# Editing a nanobody against 5-hydroxyisourate hydrolase

The starting design was a 117-residue nanobody that lay across strands and loops of 5-hydroxyisourate hydrolase, using all three CDRs and part of its framework.

Target: MGRLTTHVLDTAAGTPGKDLAITLFKIVNNLRQPIKTVRTNHDGRCEAPLLEGEALQAGIYELDFAVGDYYRAAGVSLPDPAFLDVVTLRFGVADAGAHYHVPLLVSPWSYSTYRGS

Starting binder: EVQLVESGGGLVQPGGSLTLSCAASGFTYEFPLMAWYRQAPGKKRELVAYILSDGSKEYMKSVKGRFTISRDNAKNSVYLQMNSLRAEDTAVYYCAAFDMEDMKLYWGQGTLVTVSS

Predicted structure:
């Protein structure tokens, strides 16, 4: 069965990105349709897949990671506006039966993603 | 098992140079991120620099222009060229790598750099 999962690594601290808010959207007719908002656990993961089974459909999705709120809560001084406040990853799901792992590696100054398994 | 081995630490005078090396073994095909962190006595471990598999790099503010991070993807190795060293650069330097298979950040044991007259 297909799954959509994510993981947050705080590269500035070298620790999992714990208690970071993530909002999932599906893009329909060029509009963002919110599906859910979750928070990462102590490992920087979600407790359950963001989508699984029939809920995961082929299409375009976005994940919004609330990075600015995360660093401010950790006591990190950020500029105003923050260089990275909300990080948005847009990605495609071509095979709804596949596993899509879309992690975020993030610091206040940069981020990376890749398709994991 | 994943292992990271640092080398190149030592005693150096202010203004001097050192090159740190880190070799990774027991790893799968690719590391999305390799990094150097440091920890001075009584302080939190802090990111010094990281480098992504595509060569993108980031440095902490106080070392930018003095330190250069590089990697050899074929050897799964990362290097830190440290120039114009200052007393405040004294710390244990740790190599870190993000293992895509485990989705974890792995750490070396550290190498001591002492900058003193």
């Amino acid at each position: 069965m297909g799954r959509l999962t994510t993981h947050v690594l705080d590269t500035a601290a070298g620790t999992p990105g714990k208690d970071l808010a993530i909002t999932l959207f599906k893009i329909v007719n060029n509009l963002r349709q919110p599906i859910k908002t979750v928070r990462t656990n102590h490992d920087g993961r979600c407790e359950a897949p963001l989508l699984e089974g029939e809920a995961l459909q082929a299409g375009i999705y976005e994940l919004d990671f609330a990075v600015g709120d995360y660093y401010r809560a950790a006591g990190v001084s950020l500029p105003d506006p923050a260089f990275l406040d909300v990080v948005t990853l847009r990605f495609g799901v071509a095979d709804a039966g596949a596993h899509y792992h879309v992690p975020l590696l993030v610091s206040p100054w940069s981020y990376s993603t890749y398709r994991g398994s | 098992e994943v292992q990271l081995v640092e080398s190149g630490g030592g005693l150096v005078q202010p203004g001097g140079s050192l090159t740190l090396s880190c070799a990774a073994s027991g790893f799968t095909y690719e590391f999305p991120l390799m990094a150097w962190y440091r920890q001075a006595p009584g302080k939190k471990r802090e990111l010094v620099a990281y480098i992504l598999s595509d060569g993108s790099k980031e440095y902490m503010k106080s070392v930018k222009g003095r330190f250069t991070i590089s990697r050899d993807n074929a050897k799964n190795s990362v290097y830190l060229q440290m120039n114009s060293l200052r007393a405040e650069d004294t710390a244990v330097y740790y190599c870190a790598a993000f293992d895509m298979e485990d989705m974890k950040l792995y750490w070396g044991q550290g190498t001591l750099v002492t900058v003193s007259s």

Numbering is sequential along each chain, without an antibody scheme. All structures and binding effects here were computed, and none was tested experimentally.

Binder Leu33, Phe98 and Leu105 covered a hydrophobic patch formed by target Leu9 and Leu105. Binder Pro32 and Met100 leaned on target Tyr114, while Met103 lay against target His7, Arg45 and His101. Binder Tyr50 hydrogen-bonded to target Ser110, and framework residues Tyr37, Leu47 and Trp107 met the target's Thr11 to Gly14 stretch.

## Trial 1: E58D and L105I

Binder Glu58 grazed target Trp109 and Ser110, and binder Leu105 rested on target Leu9 and Gly14. The predicted verdict was an impaired binder, so the starting design stayed. The variant could not be placed reliably, leaving no contacts to explain why.

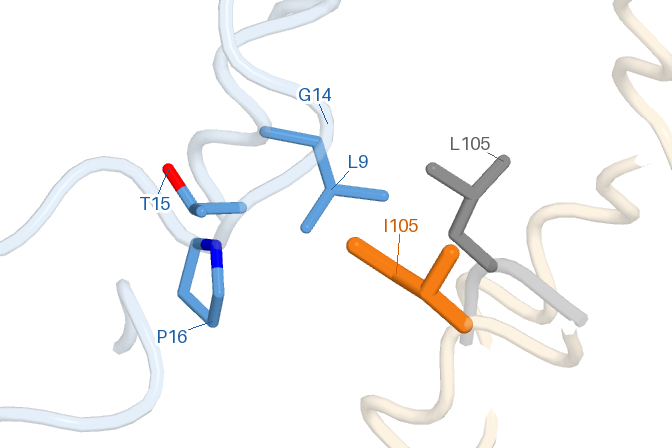
L105I beside target Leu9 and Gly14, with the old side chain gray, the new one orange and target residues blue. Each close-up shows one of several predicted models, with close polar atoms joined by dashes; only those that persist from model to model count as bonds in the text.

## Trial 2: L33F and M103E

Leu33 in CDR1 touched target Leu105, and Met103 in CDR3 met target His7, Arg45 and His101. Under these edits the modelled interface became far stronger, and both were kept.

Phe33 additionally reached target Thr11. Glu103 retained methionine's neighbours, adding a salt bridge to Arg45 and a hydrogen bond to His101. A carboxylate probably suited this basic, polar site, though neither edit was tried alone.

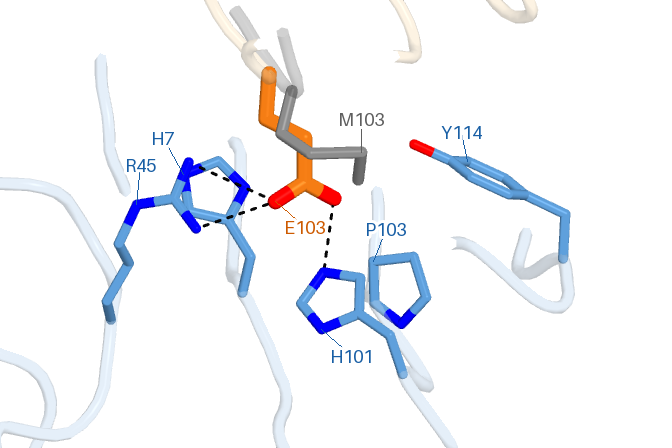
M103E among target His7, Arg45 and His101.

## Trial 3: Y50N and E103N

Binder Tyr50 bonded to target Ser110, and Glu103 paired with target Arg45. Predicted affinity decreased, and the edits were dropped.

Asn50 made no lasting contact, although binder Glu58 picked up the Ser110 bond. Asn103 hydrogen-bonded to target His101 and made backbone hydrogen bonds with His7 and Arg45. These apparently could not offset the lost charge and tyrosine ring.

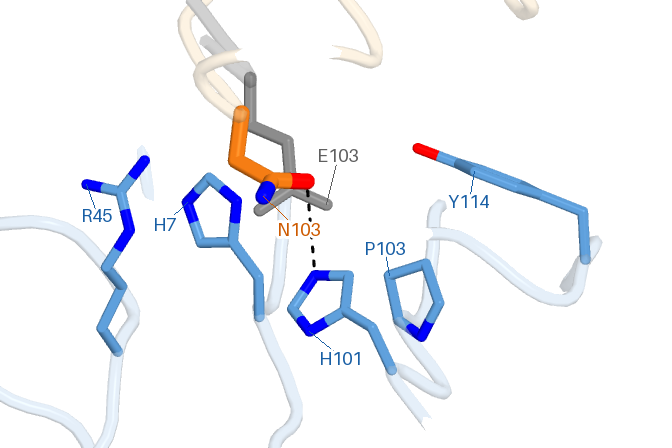
E103N near target His7, Arg45 and His101.

## Trial 4: F98W and E103Q

Binder Phe98 sat on target His7, Leu9 and Leu105, while Glu103 held the salt bridge. The computed verdict was a badly impaired binder. No dependable binding position emerged, so crowding by tryptophan and loss of charge remained guesses.

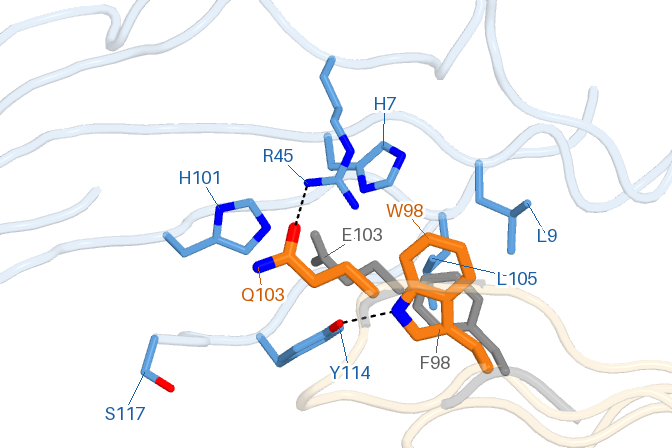
F98W and E103Q with target His7, Leu9, Arg45 and Leu105.

## Trial 5: F33M and E103Y

Binder Phe33 covered target Thr11 and Leu105, and Glu103 faced target Arg45. The interface was predicted to become far weaker. The edits removed a ring at one site and an acid at the other, but the model was too uncertain to show what mattered.

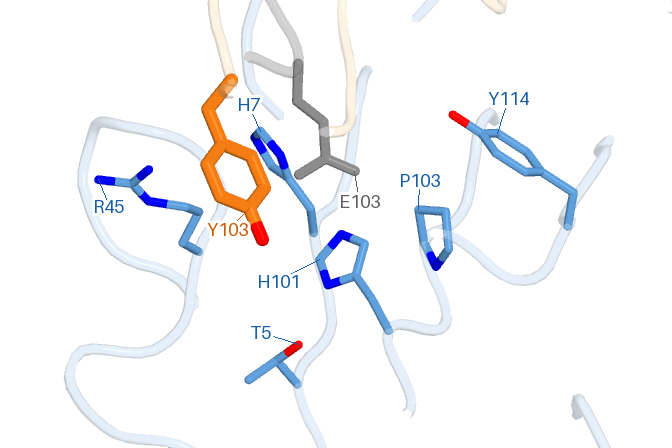
E103Y beside target His7, Arg45 and His101.

## Trial 6: E58I

In the best design so far, Glu58 in CDR2 had no persistent target contact. With this edit, expected affinity fell. Ile58 did rest against target Ser110, so an added contact was no guarantee of improvement, and the contacts left the loss unexplained.

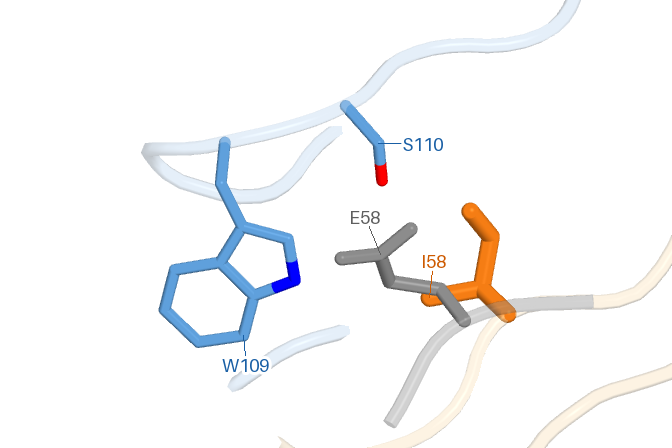
E58I next to target Trp109 and Ser110.

## Trial 7: M100A

Met100 in CDR3 lay against target Tyr114. The prediction was an improved binder, and the edit was carried forward.

Ala100 only brushed Tyr114. Methionine may have crowded that ring, or its flexible chain may have cost more to immobilize than the contact repaid.

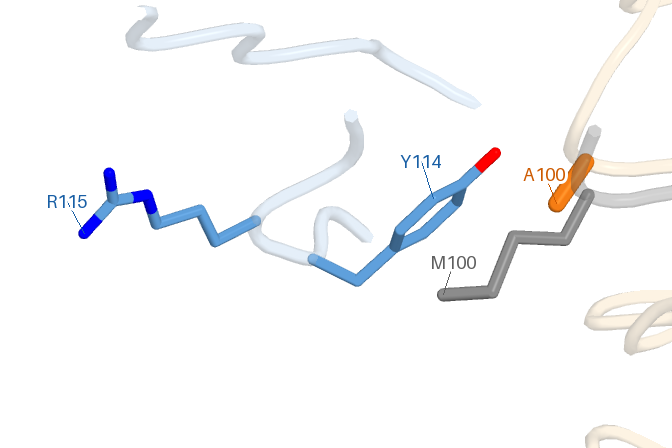
M100A near target Tyr114 and Arg115.

## Trial 8: F98L and E103S

Binder Phe98 spanned target His7, Leu9 and Leu105, and Glu103 engaged target His7, Arg45 and His101. The modelled interface became weaker.

Leu98 lost those partners and merely skimmed target Tyr114. Ser103 hydrogen-bonded to Arg45 without a salt bridge, and binder Tyr50 switched from target Ser110 to Ser112. Both replacements were probably too small to fill their sites.

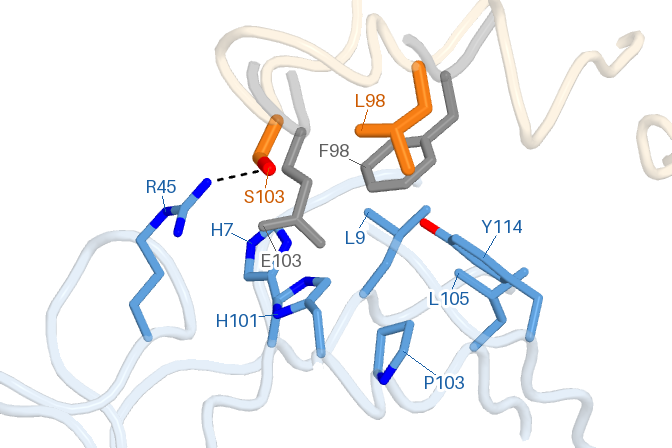
F98L and E103S with target Leu9, Arg45, Leu105 and Tyr114.

## Trial 9: F33Y and L52W

Binder Phe33 now touched target Leu9, Thr11 and Leu105, while Leu52 just reached target Ser112. Computed affinity decreased.

Trp52 spread over target Leu105, Ser112 and Tyr114, and binder Phe98 gained Tyr114. However, Tyr33 lost target Leu9, Pro32 lost Tyr114 and Phe98 lost His7. The bulky indole may have gained its contacts by displacing existing ones.

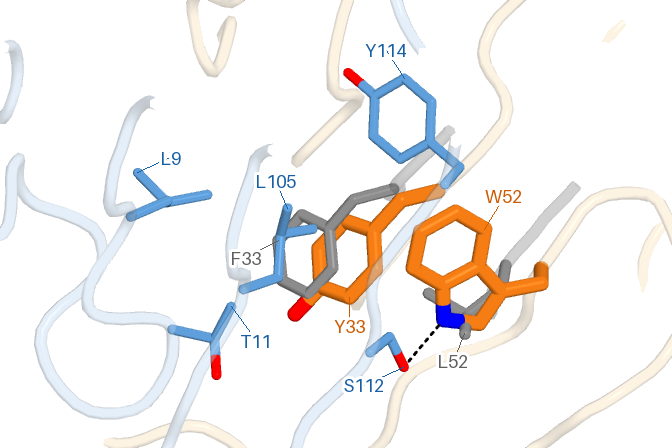
F33Y and L52W beside target Thr11, Leu105, Ser112 and Tyr114.

## Trial 10: E103H and L105M

Binder Glu103 bonded to target Arg45 and His101, and binder Leu105 touched target Leu9 and Gly14. The predicted verdict was a severely impaired binder.

Both replacements kept the same neighbours, but His103 made neither the salt bridge nor the hydrogen bond. That suggested packing alone was insufficient there, although Met105 could also have contributed.

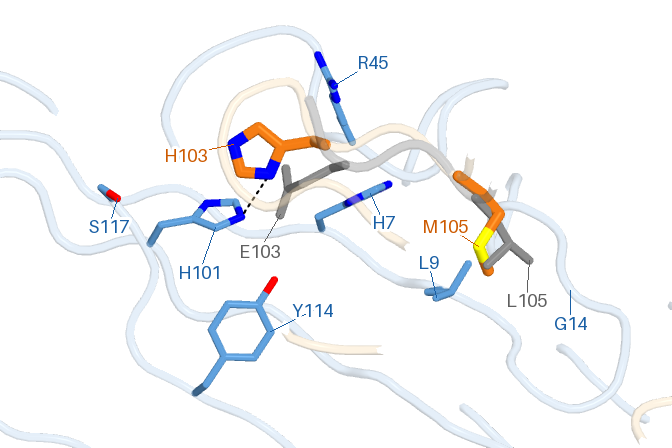
E103H and L105M with target Leu9, Gly14, Arg45 and His101.

## Trial 11: F33Y and F98H

Both binder phenylalanines rested on target Leu9 and Leu105. Under these edits the predicted interface became much weaker.

Tyr33 preserved its predecessor's contacts, whereas His98 kept only Leu9, losing target His7 and Leu105. A smaller, more polar ring probably covered the hydrophobic patch poorly, though the edits were not separated.

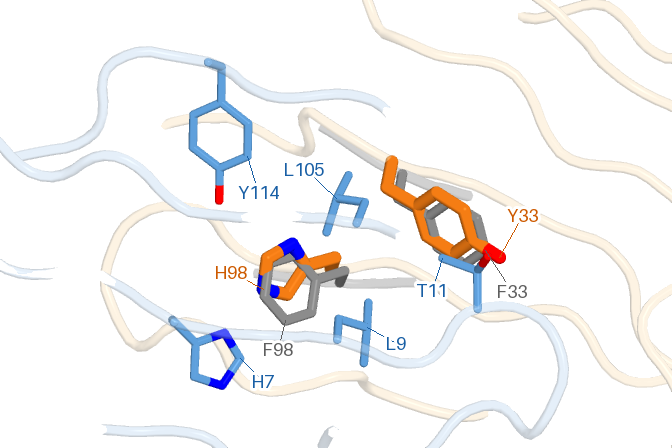
F33Y and F98H around target Leu9, Thr11 and Leu105.

## Trial 12: P32Y and F98Y

Binder Pro32 touched target Tyr114, and Phe98 lay on target His7, Leu9 and Leu105. Predicted affinity increased, making this the best design so far.

Tyr32 contacted target Leu105, Ser112 and Tyr114 and hydrogen-bonded to Ser112. Tyr98 kept both leucines and traded His7 for packing and a hydrogen bond with Tyr114. Elsewhere, binder Leu47 settled on target Ala12 and Ala100 on Tyr114, while Phe33 lost target Leu9 and Asp102 lost a backbone bond to target Arg45. Tyrosine plausibly suited a greasy patch with hydroxyl groups at its rim.

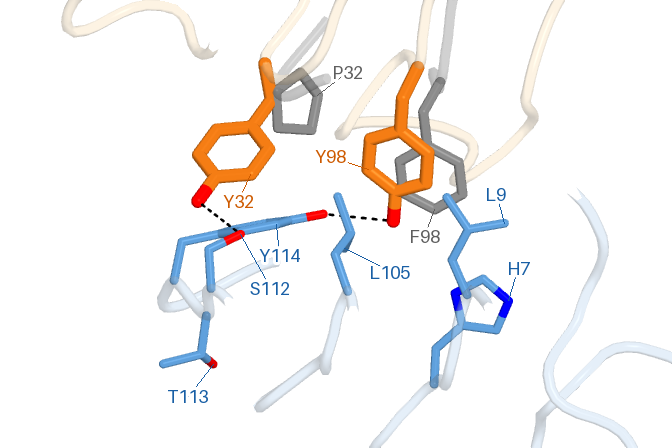
P32Y and F98Y with target Leu9, Leu105, Ser112 and Tyr114.

## Trial 13: Y32R and D102Y

Binder Tyr32 engaged target Leu105, Ser112 and Tyr114, while Asp102 grazed target Arg45. The computed verdict was an impaired binder.

Arg32 retained only Tyr114, against which binder Tyr98 no longer packed. Tyr102 made a backbone hydrogen bond with Arg45, seemingly too little to repay the lost aromatic coverage.

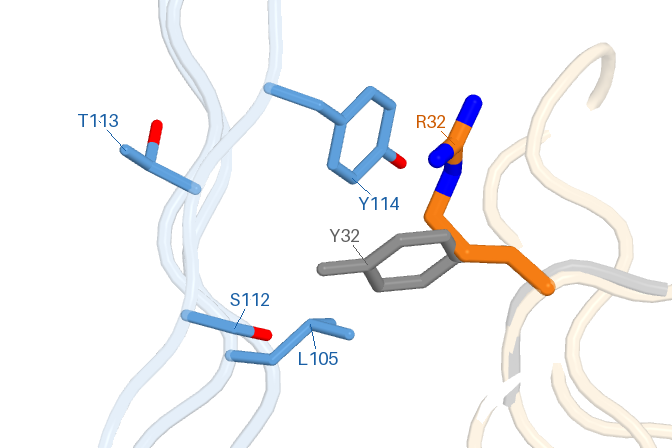
Y32R near target Leu105, Ser112 and Tyr114.

## Trial 14: Y98R and L105V

Binder Tyr98 covered target Leu9, Leu105 and Tyr114, and binder Leu105 met target Gly14. The interface was expected to become far weaker. No trustworthy arrangement was found, but placing a charge against the target's leucines was one plausible cause.

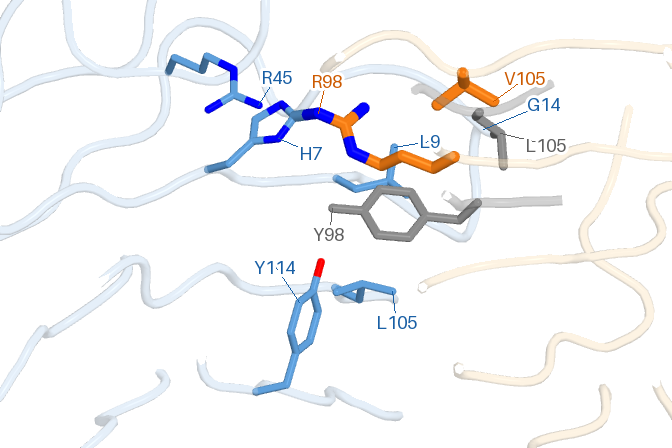
Y98R and L105V with target Leu9, Gly14, Leu105 and Tyr114.

## Trial 15: Y29D and G55L

Neither Tyr29 in CDR1 nor Gly55 in CDR2 touched the target consistently. Modelled affinity rose, and both edits were kept. Asp29 and Leu55 made no lasting contact either, so the contacts did not explain the gain.

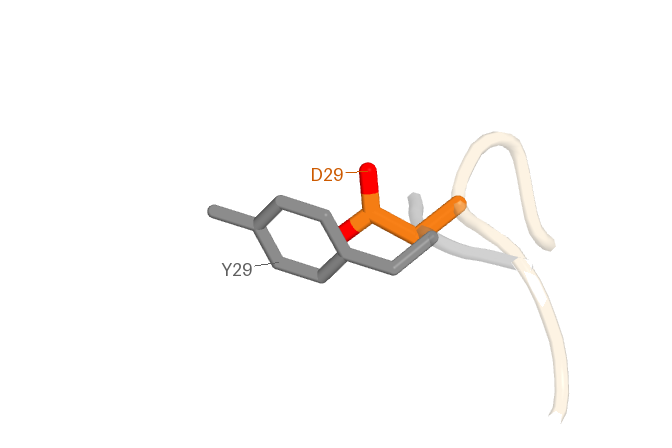
Y29D, with no target residue near enough to draw.

## Trial 16: F33S and Y59S

Binder Phe33 sat on target Thr11 and Leu105, while Tyr59 had no regular target partner. The prediction was a greatly impaired binder, with no reliable placement. Removing the rings may have cost interface packing, support within the nanobody, or both.

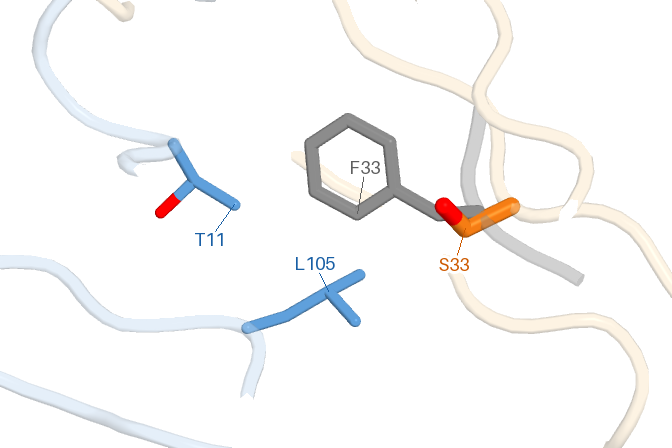
F33S laid onto the earlier design's pose, beside target Thr11 and Leu105.

## Trial 17: F33L and D102T

Binder Phe33 still covered target Thr11 and Leu105, and Asp102 brushed target Arg45. The modelled interface became neither clearly stronger nor weaker, and the edits were not kept.

Leu33 held only target Leu105, Thr102 still skimmed Arg45, and binder Glu58 gained contact with target Ser110. Leucine seemed adequate here, hinting that Glu103 mattered more in trial 2, although the background differed.

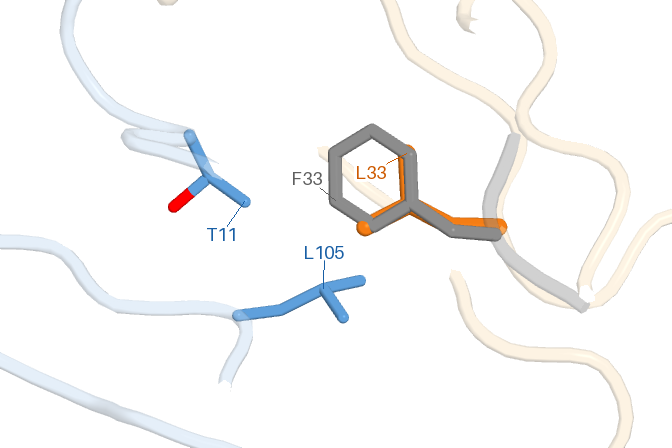
F33L beside target Thr11 and Leu105.

## The resulting design

The overall best came from trial 15 and carried Y29D, P32Y, L33F, G55L, F98Y, M100A and M103E. It was predicted to bind far better than the start, with a confidently modelled interface.

Final binder: EVQLVESGGGLVQPGGSLTLSCAASGFTDEFYFMAWYRQAPGKKRELVAYILSDLSKEYMKSVKGRFTISRDNAKNSVYLQMNSLRAEDTAVYYCAAYDAEDEKLYWGQGTLVTVSS

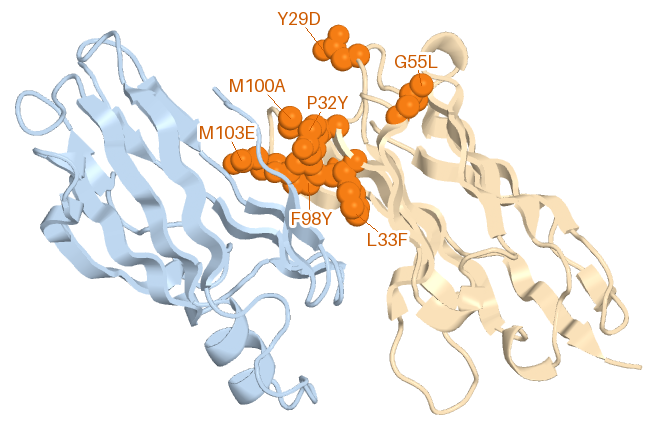
The final complex, with the target pale blue, the binder pale orange and side chains that differ from the start as orange spheres.

## What this target wants from a binder

The predictions favored glutamate at binder position 103, facing target Arg45 and His101. They also favored hydrophobic cover for target Leu9 and Leu105: phenylalanine or leucine at binder position 33, plus tyrosines at 32 and 98 that bonded to target Ser112 and Tyr114. Alanine was preferred to methionine at 100. Binder Tyr37, Leu47, Leu105 and Trp107 held the target's Thr11 to Gly14 stretch, and Tyr50 held Ser110.

The predictions argued against replacing Glu103, putting tryptophan, leucine, histidine or arginine at 98, or changing binder Leu105, though all of that evidence came from paired edits. They also gave no reward for extra contact from Ile58, or from Trp52 alongside Tyr33.